The target is an HPr family phosphocarrier protein from Eubacteriales: MLEFKVLLNMIEDAKKFVSIASKYNMDIIARNPKSIYEVDASSIMGMFSLDLSDPIIITTNNDELGRKFKTEVKKYIVH

The starting binder is a nanobody (VHH) of 118 residues: QVQLQESGGGLVQAGGSLRLSCAASAAISSIFAMGWYRQAPGKERAAAAAAFVAGGTSAADSVKGRFTISRDNAKNTVYLQMNSLKPEDTAVYYCAAWDLDSDDPKYWGQGTQVTVSS

This is the structural model for those sequences.
Amino acid sequence: MLEFKVLLNMIEDAKKFVSIASKYNMDIIARNPKSIYEVDASSIMGMFSLDLSDPIIITTNNDELGRKFKTEVKKYIVH
Amino acid sequence: QVQLQESGGGLVQAGGSLRLSCAASAAISSIFAMGWYRQAPGKERAAAAAAFVAGGTSAADSVKGRFTISRDNAKNTVYLQMNSLKPEDTAVYYCAAWDLDSDDPKYWGQGTQVTVSS
């Protein structure tokens, strides 16, 4: 299980992130910090139900595909 | 044809607050998001904040924590509460609306001037 944070506070960035996530055959879960509300990162309506002003937490359930995904979305990753 | 009309701009001292409003002329069933761009003198127009139909929001780094966007769906209106204003916030503020199918706003307001004096 791989976990990292991304900042998607521009609509274009968030839409691109969802498009990339949709290419992967694994569970990619997004949530705001300190929230139990989780959404599918490949869902436009799910992702845009979050507060995207601050970094959000991404979790993947496949380490091999998760590392490839993390590399592809590297530009959005924050600490 | 949807038209967006901004109001609430003006002159304010640094540290002050303003609230912008943007009303849409008709209900927009295909609208995915409504929000605000701004264009400072000599600069490109840049996104400031947006509210999404799904319930979420976003704000650019330069304004987050200071600007809060909200919406009133019954009035087809979004509001931008701008606090702790700085001279660099001086710009024309444009209301914008996105449909689901495009990355760029489909509808634009005519703009409202915000001037923050030091």

Residues are numbered sequentially along each chain, not by an antibody scheme. All structures and effects on binding described here come from computation rather than experiment.

The site combines the target's helical residues Ile11, Glu12, Lys15, Ile44, Met45, Phe48 and Ser49 with loop residues including Asn9, Met10 and the stretch from Leu50 to Asp54. The binder's CDR1 and CDR2 meet the hydrophobic patch around target Phe48, CDR2 and the adjoining framework run along the loops, and CDR3 reaches target Ile11, Glu12 and Lys15. Each mutant is made from, and compared with, the current lead, which at first is the starting design.

## Mutant 1

Q: What does G56S, in the binder's CDR2, do?

A: Predicted binding is greatly reduced. Binder Gly56 makes a backbone-to-backbone hydrogen bond with target Phe48, whereas the serine mutant has no reliable modelled pose. This close approach may need glycine's small size or its unusual backbone freedom.

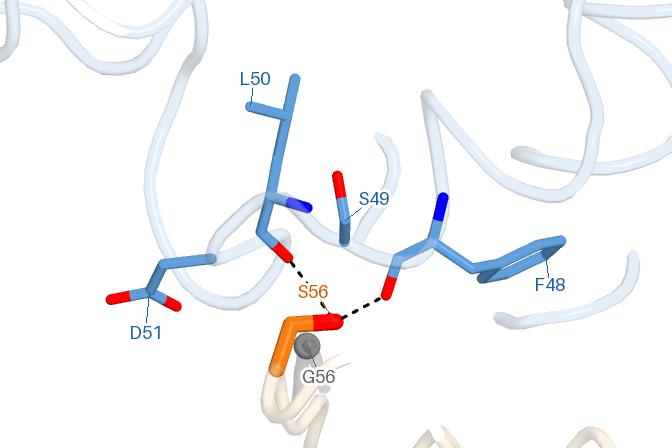
G56S is shown near target Phe48, Ser49, Leu50 and Asp51, with the old side chain gray, the new one orange and target residues blue. The close-ups each come from a single predicted structure, whose polar contacts are dashed; some don't hold up in repeat predictions, and the text doesn't count them.

## Mutant 2

Q: How does F52Y, also in CDR2, fare?

A: Predicted affinity is higher, and this mutant becomes the current lead. Binder Phe52 rests against target Ile11, Phe48 and Leu52. Tyrosine keeps the aromatic packing on Ile11 and Phe48 but loses Leu52. Its hydroxyl shows no new hydrogen bond, so the contacts do not explain the gain.

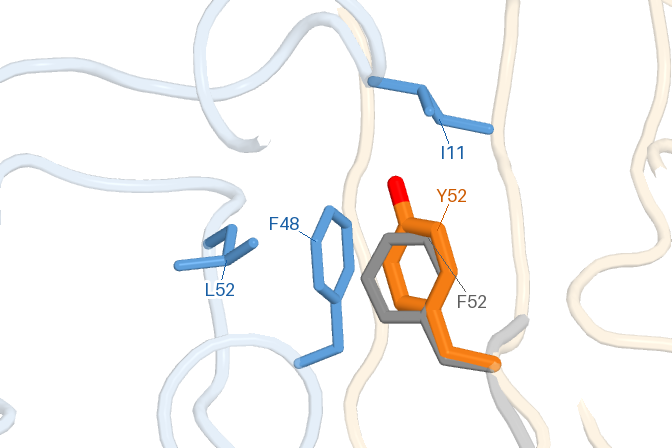
F52Y is shown with target Ile11, Phe48 and Leu52.

## Mutant 3

Q: What happens with the same substitution in CDR1, F32Y?

A: The calculation strongly disfavors it. In the current lead, binder Phe32 lies against target Lys15 and Phe48; with tyrosine, the binder cannot be placed with confidence. The added hydroxyl may lack room or a polar partner here.

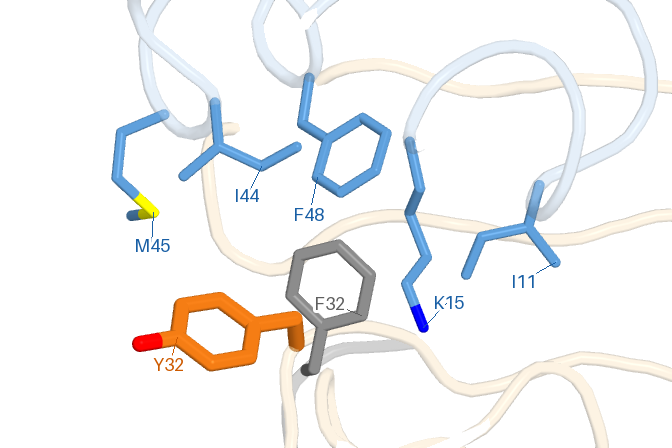
F32Y is shown with target Ile11, Lys15, Ile44, Met45 and Phe48.

## Mutant 4

Q: What comes of A54Y+D101E, in CDR2 and CDR3?

A: Predicted binding is improved, and both edits join F52Y in the current lead. Binder Ala54 touches target Met45, Phe48 and Ser49, and tyrosine extends that contact to Ile44. Binder residue 101 only grazes target Lys15, whether aspartate or glutamate. Fuller coverage of the hydrophobic patch is a plausible reason, though the pairing leaves each edit's share unknown.

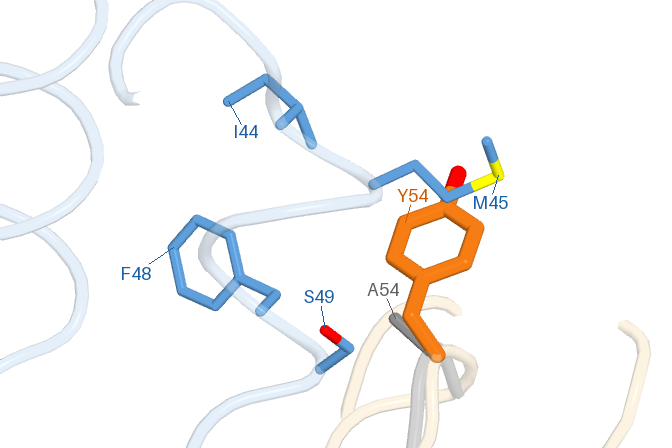
A54Y is shown with target Ile44, Met45, Phe48 and Ser49.

## Mutant 5

Q: Where does F32L+Y54S, in CDR1 and CDR2, rank?

A: It ranks far lower. Binder Leu32 still meets target Phe48. Binder Ser54 hydrogen-bonds to the backbone of target Met45, Phe48 and Ser49, but gives up the ring's packing on Ile44 and Phe48.

Elsewhere, binder Tyr37 gains a hydrogen bond to target Glu12, and binder Val53 reaches target Met45. In CDR3, Leu100 and Asp103 lose their bonds to target Lys15, Asp103 leaves target Glu12, and Asp104 comes near that glutamate's like charge. The new hydrogen bonds apparently cannot offset these changes.

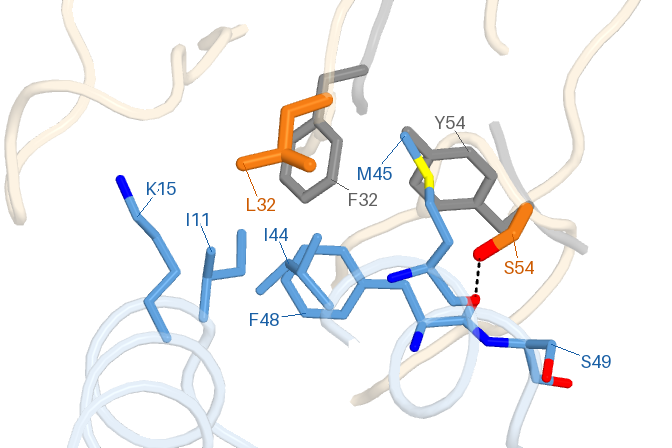
F32L+Y54S is shown with target Ile11, Lys15, Ile44, Met45, Phe48 and Ser49.

## Mutant 6

Q: How does F32L+L100I, in CDR1 and CDR3, compare?

A: Predicted affinity is much lower. Binder Leu32 keeps target Phe48 and also touches Lys15. Binder Ile100 retains leucine's backbone hydrogen bond to target Lys15, while binder Asp103 stops packing against target Glu12. These small shifts hardly explain the drop, and either edit could be responsible.

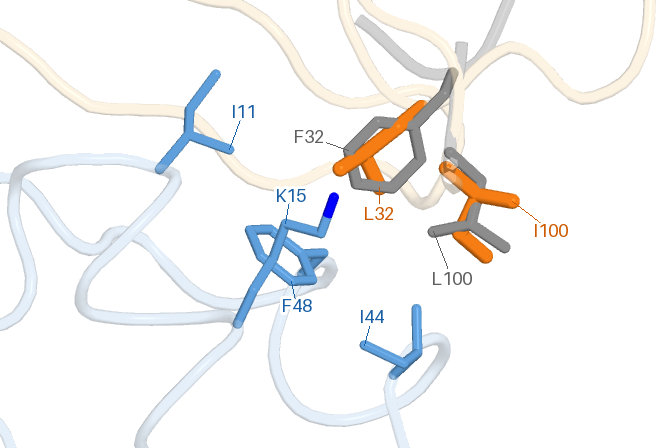
F32L+L100I is shown with target Ile11, Lys15, Ile44 and Phe48.

## Mutant 7

Q: What is the effect of Y54D in CDR2?

A: It is predicted to weaken binding sharply. Binder Tyr54 covers target Ile44, Met45, Phe48 and Ser49, and no dependable pose emerges with aspartate. The edit removes a broad ring and puts a charge by a largely nonpolar surface, both probably costly.

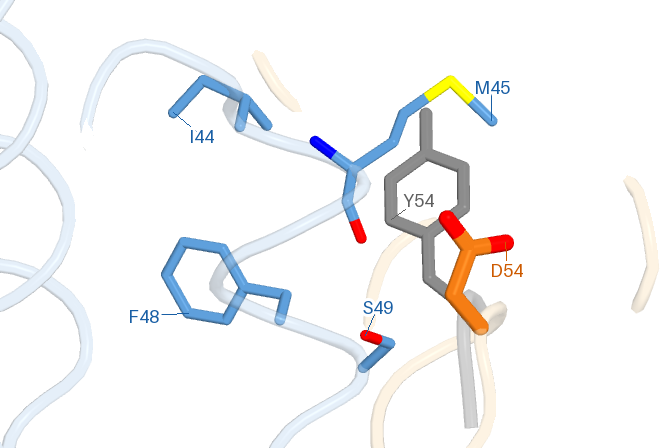
Y54D is shown with target Ile44, Met45, Phe48 and Ser49.

## Mutant 8

Q: What follows from A50W+Y52R, both in CDR2?

A: This pair ranks far below the current lead. Binder Ala50 just brushes target Ile11, while binder Tyr52 sits against target Ile11 and Phe48. The mutant's placement is uncertain. Tryptophan may crowd the interface, and arginine may suit these hydrophobic partners poorly, but the effects cannot be separated.

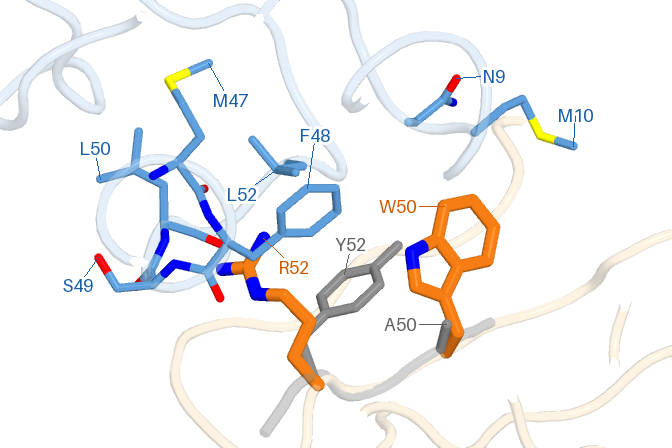
A50W+Y52R is laid onto the earlier design's pose, with target Asn9, Met10, Met47, Phe48, Ser49, Leu50 and Leu52.

## Mutant 9

Q: How does the calculation treat Y52F+T57I in CDR2?

A: It is heavily disfavored. Binder Phe52 regains target Leu52. Binder Ile57 keeps threonine's backbone hydrogen bonds with target Leu50 and Leu52 and adds contact with Asp51. However, binder Ser58 loses target Leu52, and binder Ala59 loses its backbone hydrogen bonds to target Asn9 and Ser53. The segment seems to loosen, though undoing the favored F52Y edit means isoleucine cannot take all the blame.

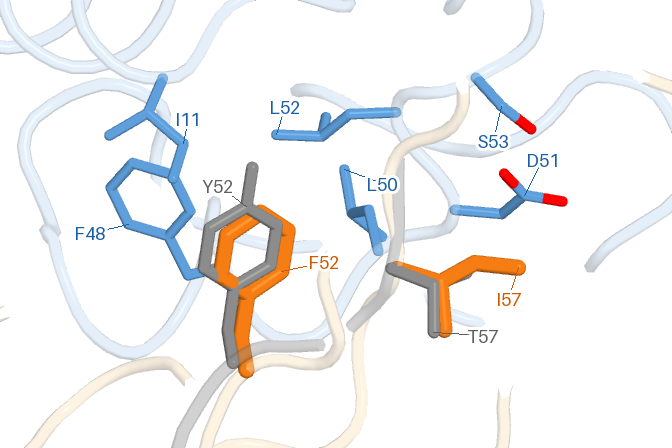
Y52F+T57I is shown with target Ile11, Phe48, Leu50, Asp51, Leu52 and Ser53.

## Mutant 10

Q: What does Y54D+S58A do in CDR2?

A: Predicted binding is much reduced. In the current lead, binder Tyr54 covers the patch around target Met45 and binder Ser58 nestles against target Asn9 and Leu52. The mutant yields no trustworthy pose. Since Y54D alone does the same, this says little about alanine at 58.

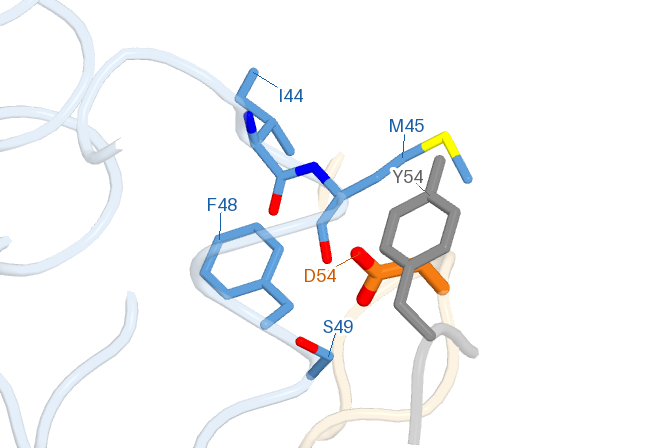
Y54D is shown with target Ile44, Met45, Phe48 and Ser49.

## Mutant 11

Q: How does F32L in CDR1 fare by itself?

A: Predicted affinity falls steeply. Leucine still contacts target Phe48 and adds Lys15. Further away, binder Ala59 and Asp61 lose their hydrogen bonds to target Asn9, and binder Asp103 loses its salt bridge with target Lys15. The flat phenyl ring may seat the binder in a way branched leucine cannot. This edit could suffice to explain mutants 5 and 6, so neither isolates the effect of its other edit.

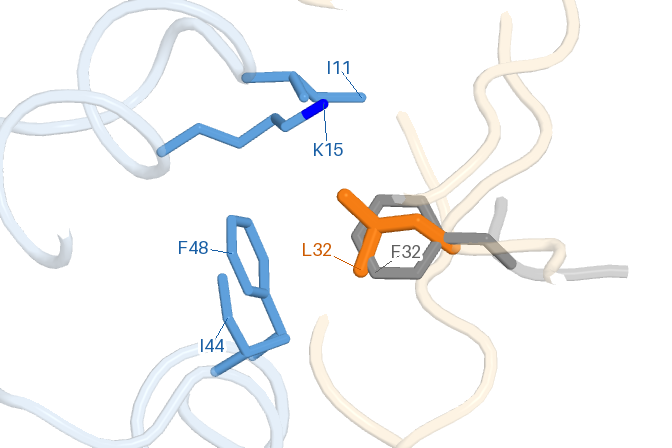
F32L is shown with target Ile11, Lys15, Ile44 and Phe48.

## Mutant 12

Q: What happens with G55L+G56Q in CDR2?

A: The pair is predicted to weaken binding greatly. Binder Gly55 skims target Phe48 and Ser49, and binder Gly56 bonds to the backbone of Phe48. With both replaced, the model finds no convincing arrangement. As with G56S, a side chain may disturb this turn, although G55L is not tested alone.

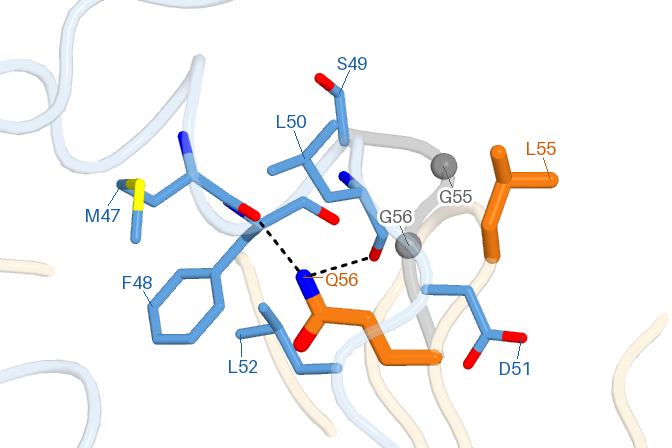
G55L+G56Q is shown with target Met47, Phe48, Ser49, Leu50, Asp51 and Leu52.

## Mutant 13

Q: Where does Y54G, in CDR2, rank?

A: It ranks far lower. Glycine loses target Ile44 and makes only glancing contact with Met45, Phe48 and Ser49. Binder Val53 now touches target Met45, but binder Ala59 loses its hydrogen bond to target Asn9. As no charge is introduced, the result suggests that the packing of binder Tyr54 matters in itself, though added backbone flexibility may contribute.

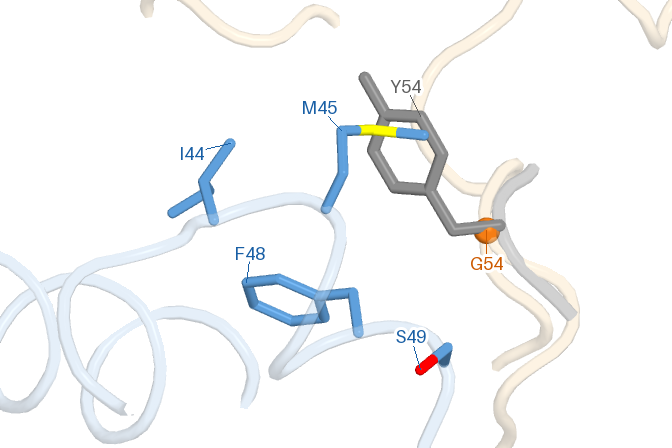
Y54G is shown with target Ile44, Met45, Phe48 and Ser49.

## Mutant 14

Q: What comes of G56Y+S58Y in CDR2?

A: The calculation disfavors it by a wide margin. Binder Gly56 lies against the backbone of target Phe48, and binder Ser58 against target Asn9 and Leu52. With tyrosines in their place, the pose is unresolved. The rings may be too bulky, although replacing Gly56 could be enough by itself.

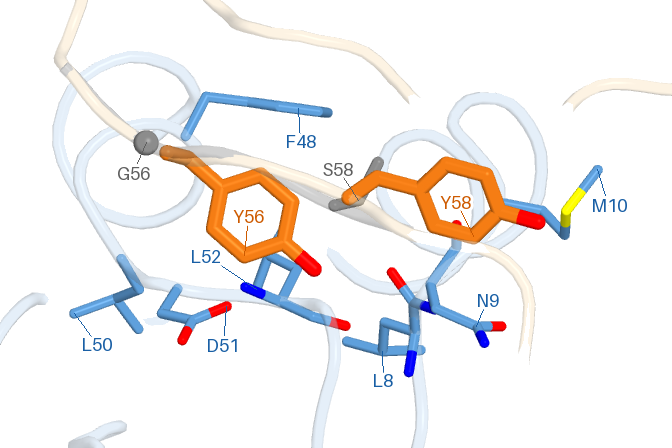
G56Y+S58Y is laid onto the earlier design's pose, with target Leu8, Asn9, Met10, Phe48, Leu50, Asp51 and Leu52.

## Mutant 15

Q: What does F32Y do in CDR1 now that the current lead carries A54Y+D101E?

A: Predicted binding is again greatly reduced. Binder Phe32 rests on target Phe48, and tyrosine once more leaves no reliable pose. The hydroxyl appears poorly tolerated in either background.

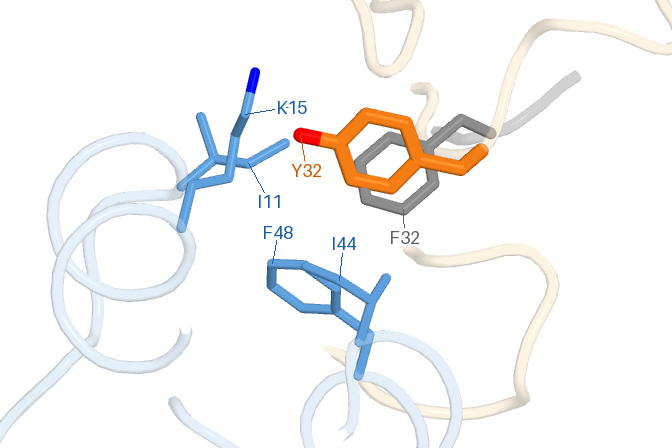
F32Y is shown with target Ile11, Lys15, Ile44 and Phe48.

## Mutant 16

Q: How does S58R+L100I, in CDR2 and CDR3, compare?

A: Predicted affinity is far lower. In the current lead, binder Ser58 meets target Asn9 and Leu52, and the backbone of binder Leu100 bonds to target Lys15. The mutant cannot be confidently positioned. Arginine may be too long for serine's niche, but a contribution from L100I cannot be excluded.

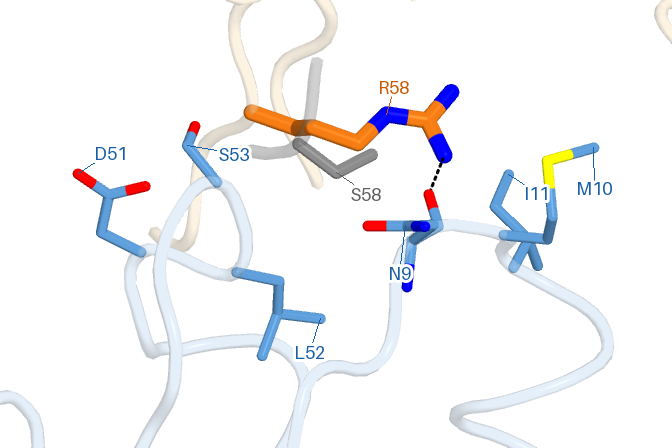
S58R is shown with target Asn9, Met10, Ile11, Asp51, Leu52 and Ser53.

## Mutant 17

Q: What is the effect of S58F in CDR2?

A: It is predicted to weaken binding substantially. Phenylalanine keeps serine's contact with target Asn9 but loses Leu52, and binder Ala59 and Asp61 no longer hydrogen-bond to Asn9. The ring probably pushes this segment out of position, in keeping with the tyrosine and arginine mutants at 58.

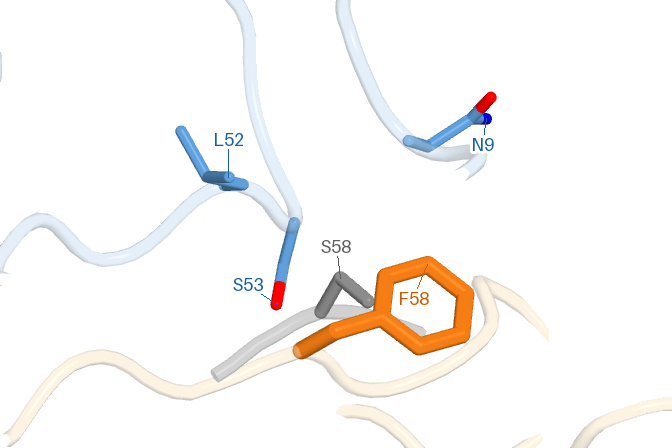
S58F is shown with target Asn9, Leu52 and Ser53.

## The resulting design

The best design overall is mutant 4, carrying F52Y+A54Y+D101E. It ranks far higher than the start, and its predicted interface is moderately confident.

Its sequence is: QVQLQESGGGLVQAGGSLRLSCAASAAISSIFAMGWYRQAPGKERAAAAAAYVYGGTSAADSVKGRFTISRDNAKNTVYLQMNSLKPEDTAVYYCAAWDLESDDPKYWGQGTQVTVSS

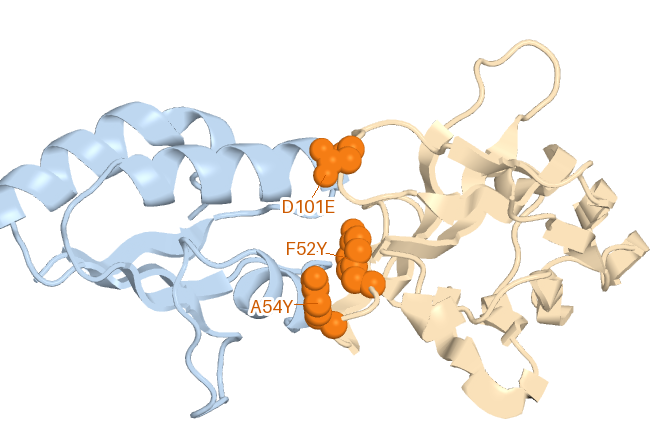
The final complex is shown with the target pale blue, the binder pale orange and the side chains that differ from the start as orange spheres.

## What this target wants

The predictions favor aromatic side chains around target Phe48. At binder position 32, phenylalanine ranks well above leucine or tyrosine. At 52, tyrosine is preferred to phenylalanine. At 54, tyrosine spans target Ile44, Met45, Phe48 and Ser49, and ranks well above glycine or aspartate.

They also favor a compact CDR2 segment whose backbone can pair with the target: Gly56 with target Phe48, Thr57 with target Leu50 and Leu52, and Ala59 with target Asn9 and Ser53, with a small serine at 58.

Other modelled contacts complete the interface. Binder Asp61 bonds to target Asn9, binder Lys64 to target Ser53 and Asp54, and binder Trp98 rests on target Ile11. Target Lys15 engages the backbones of binder Leu100 and Ser102 and the charge of binder Asp103. None of these binder residues is edited alone, so their preferences remain open.

The calculations argue against replacing binder Phe32 or Gly56, shrinking or charging binder Tyr54, and adding bulk at 58, especially where a local change costs the hydrogen bonds to target Asn9.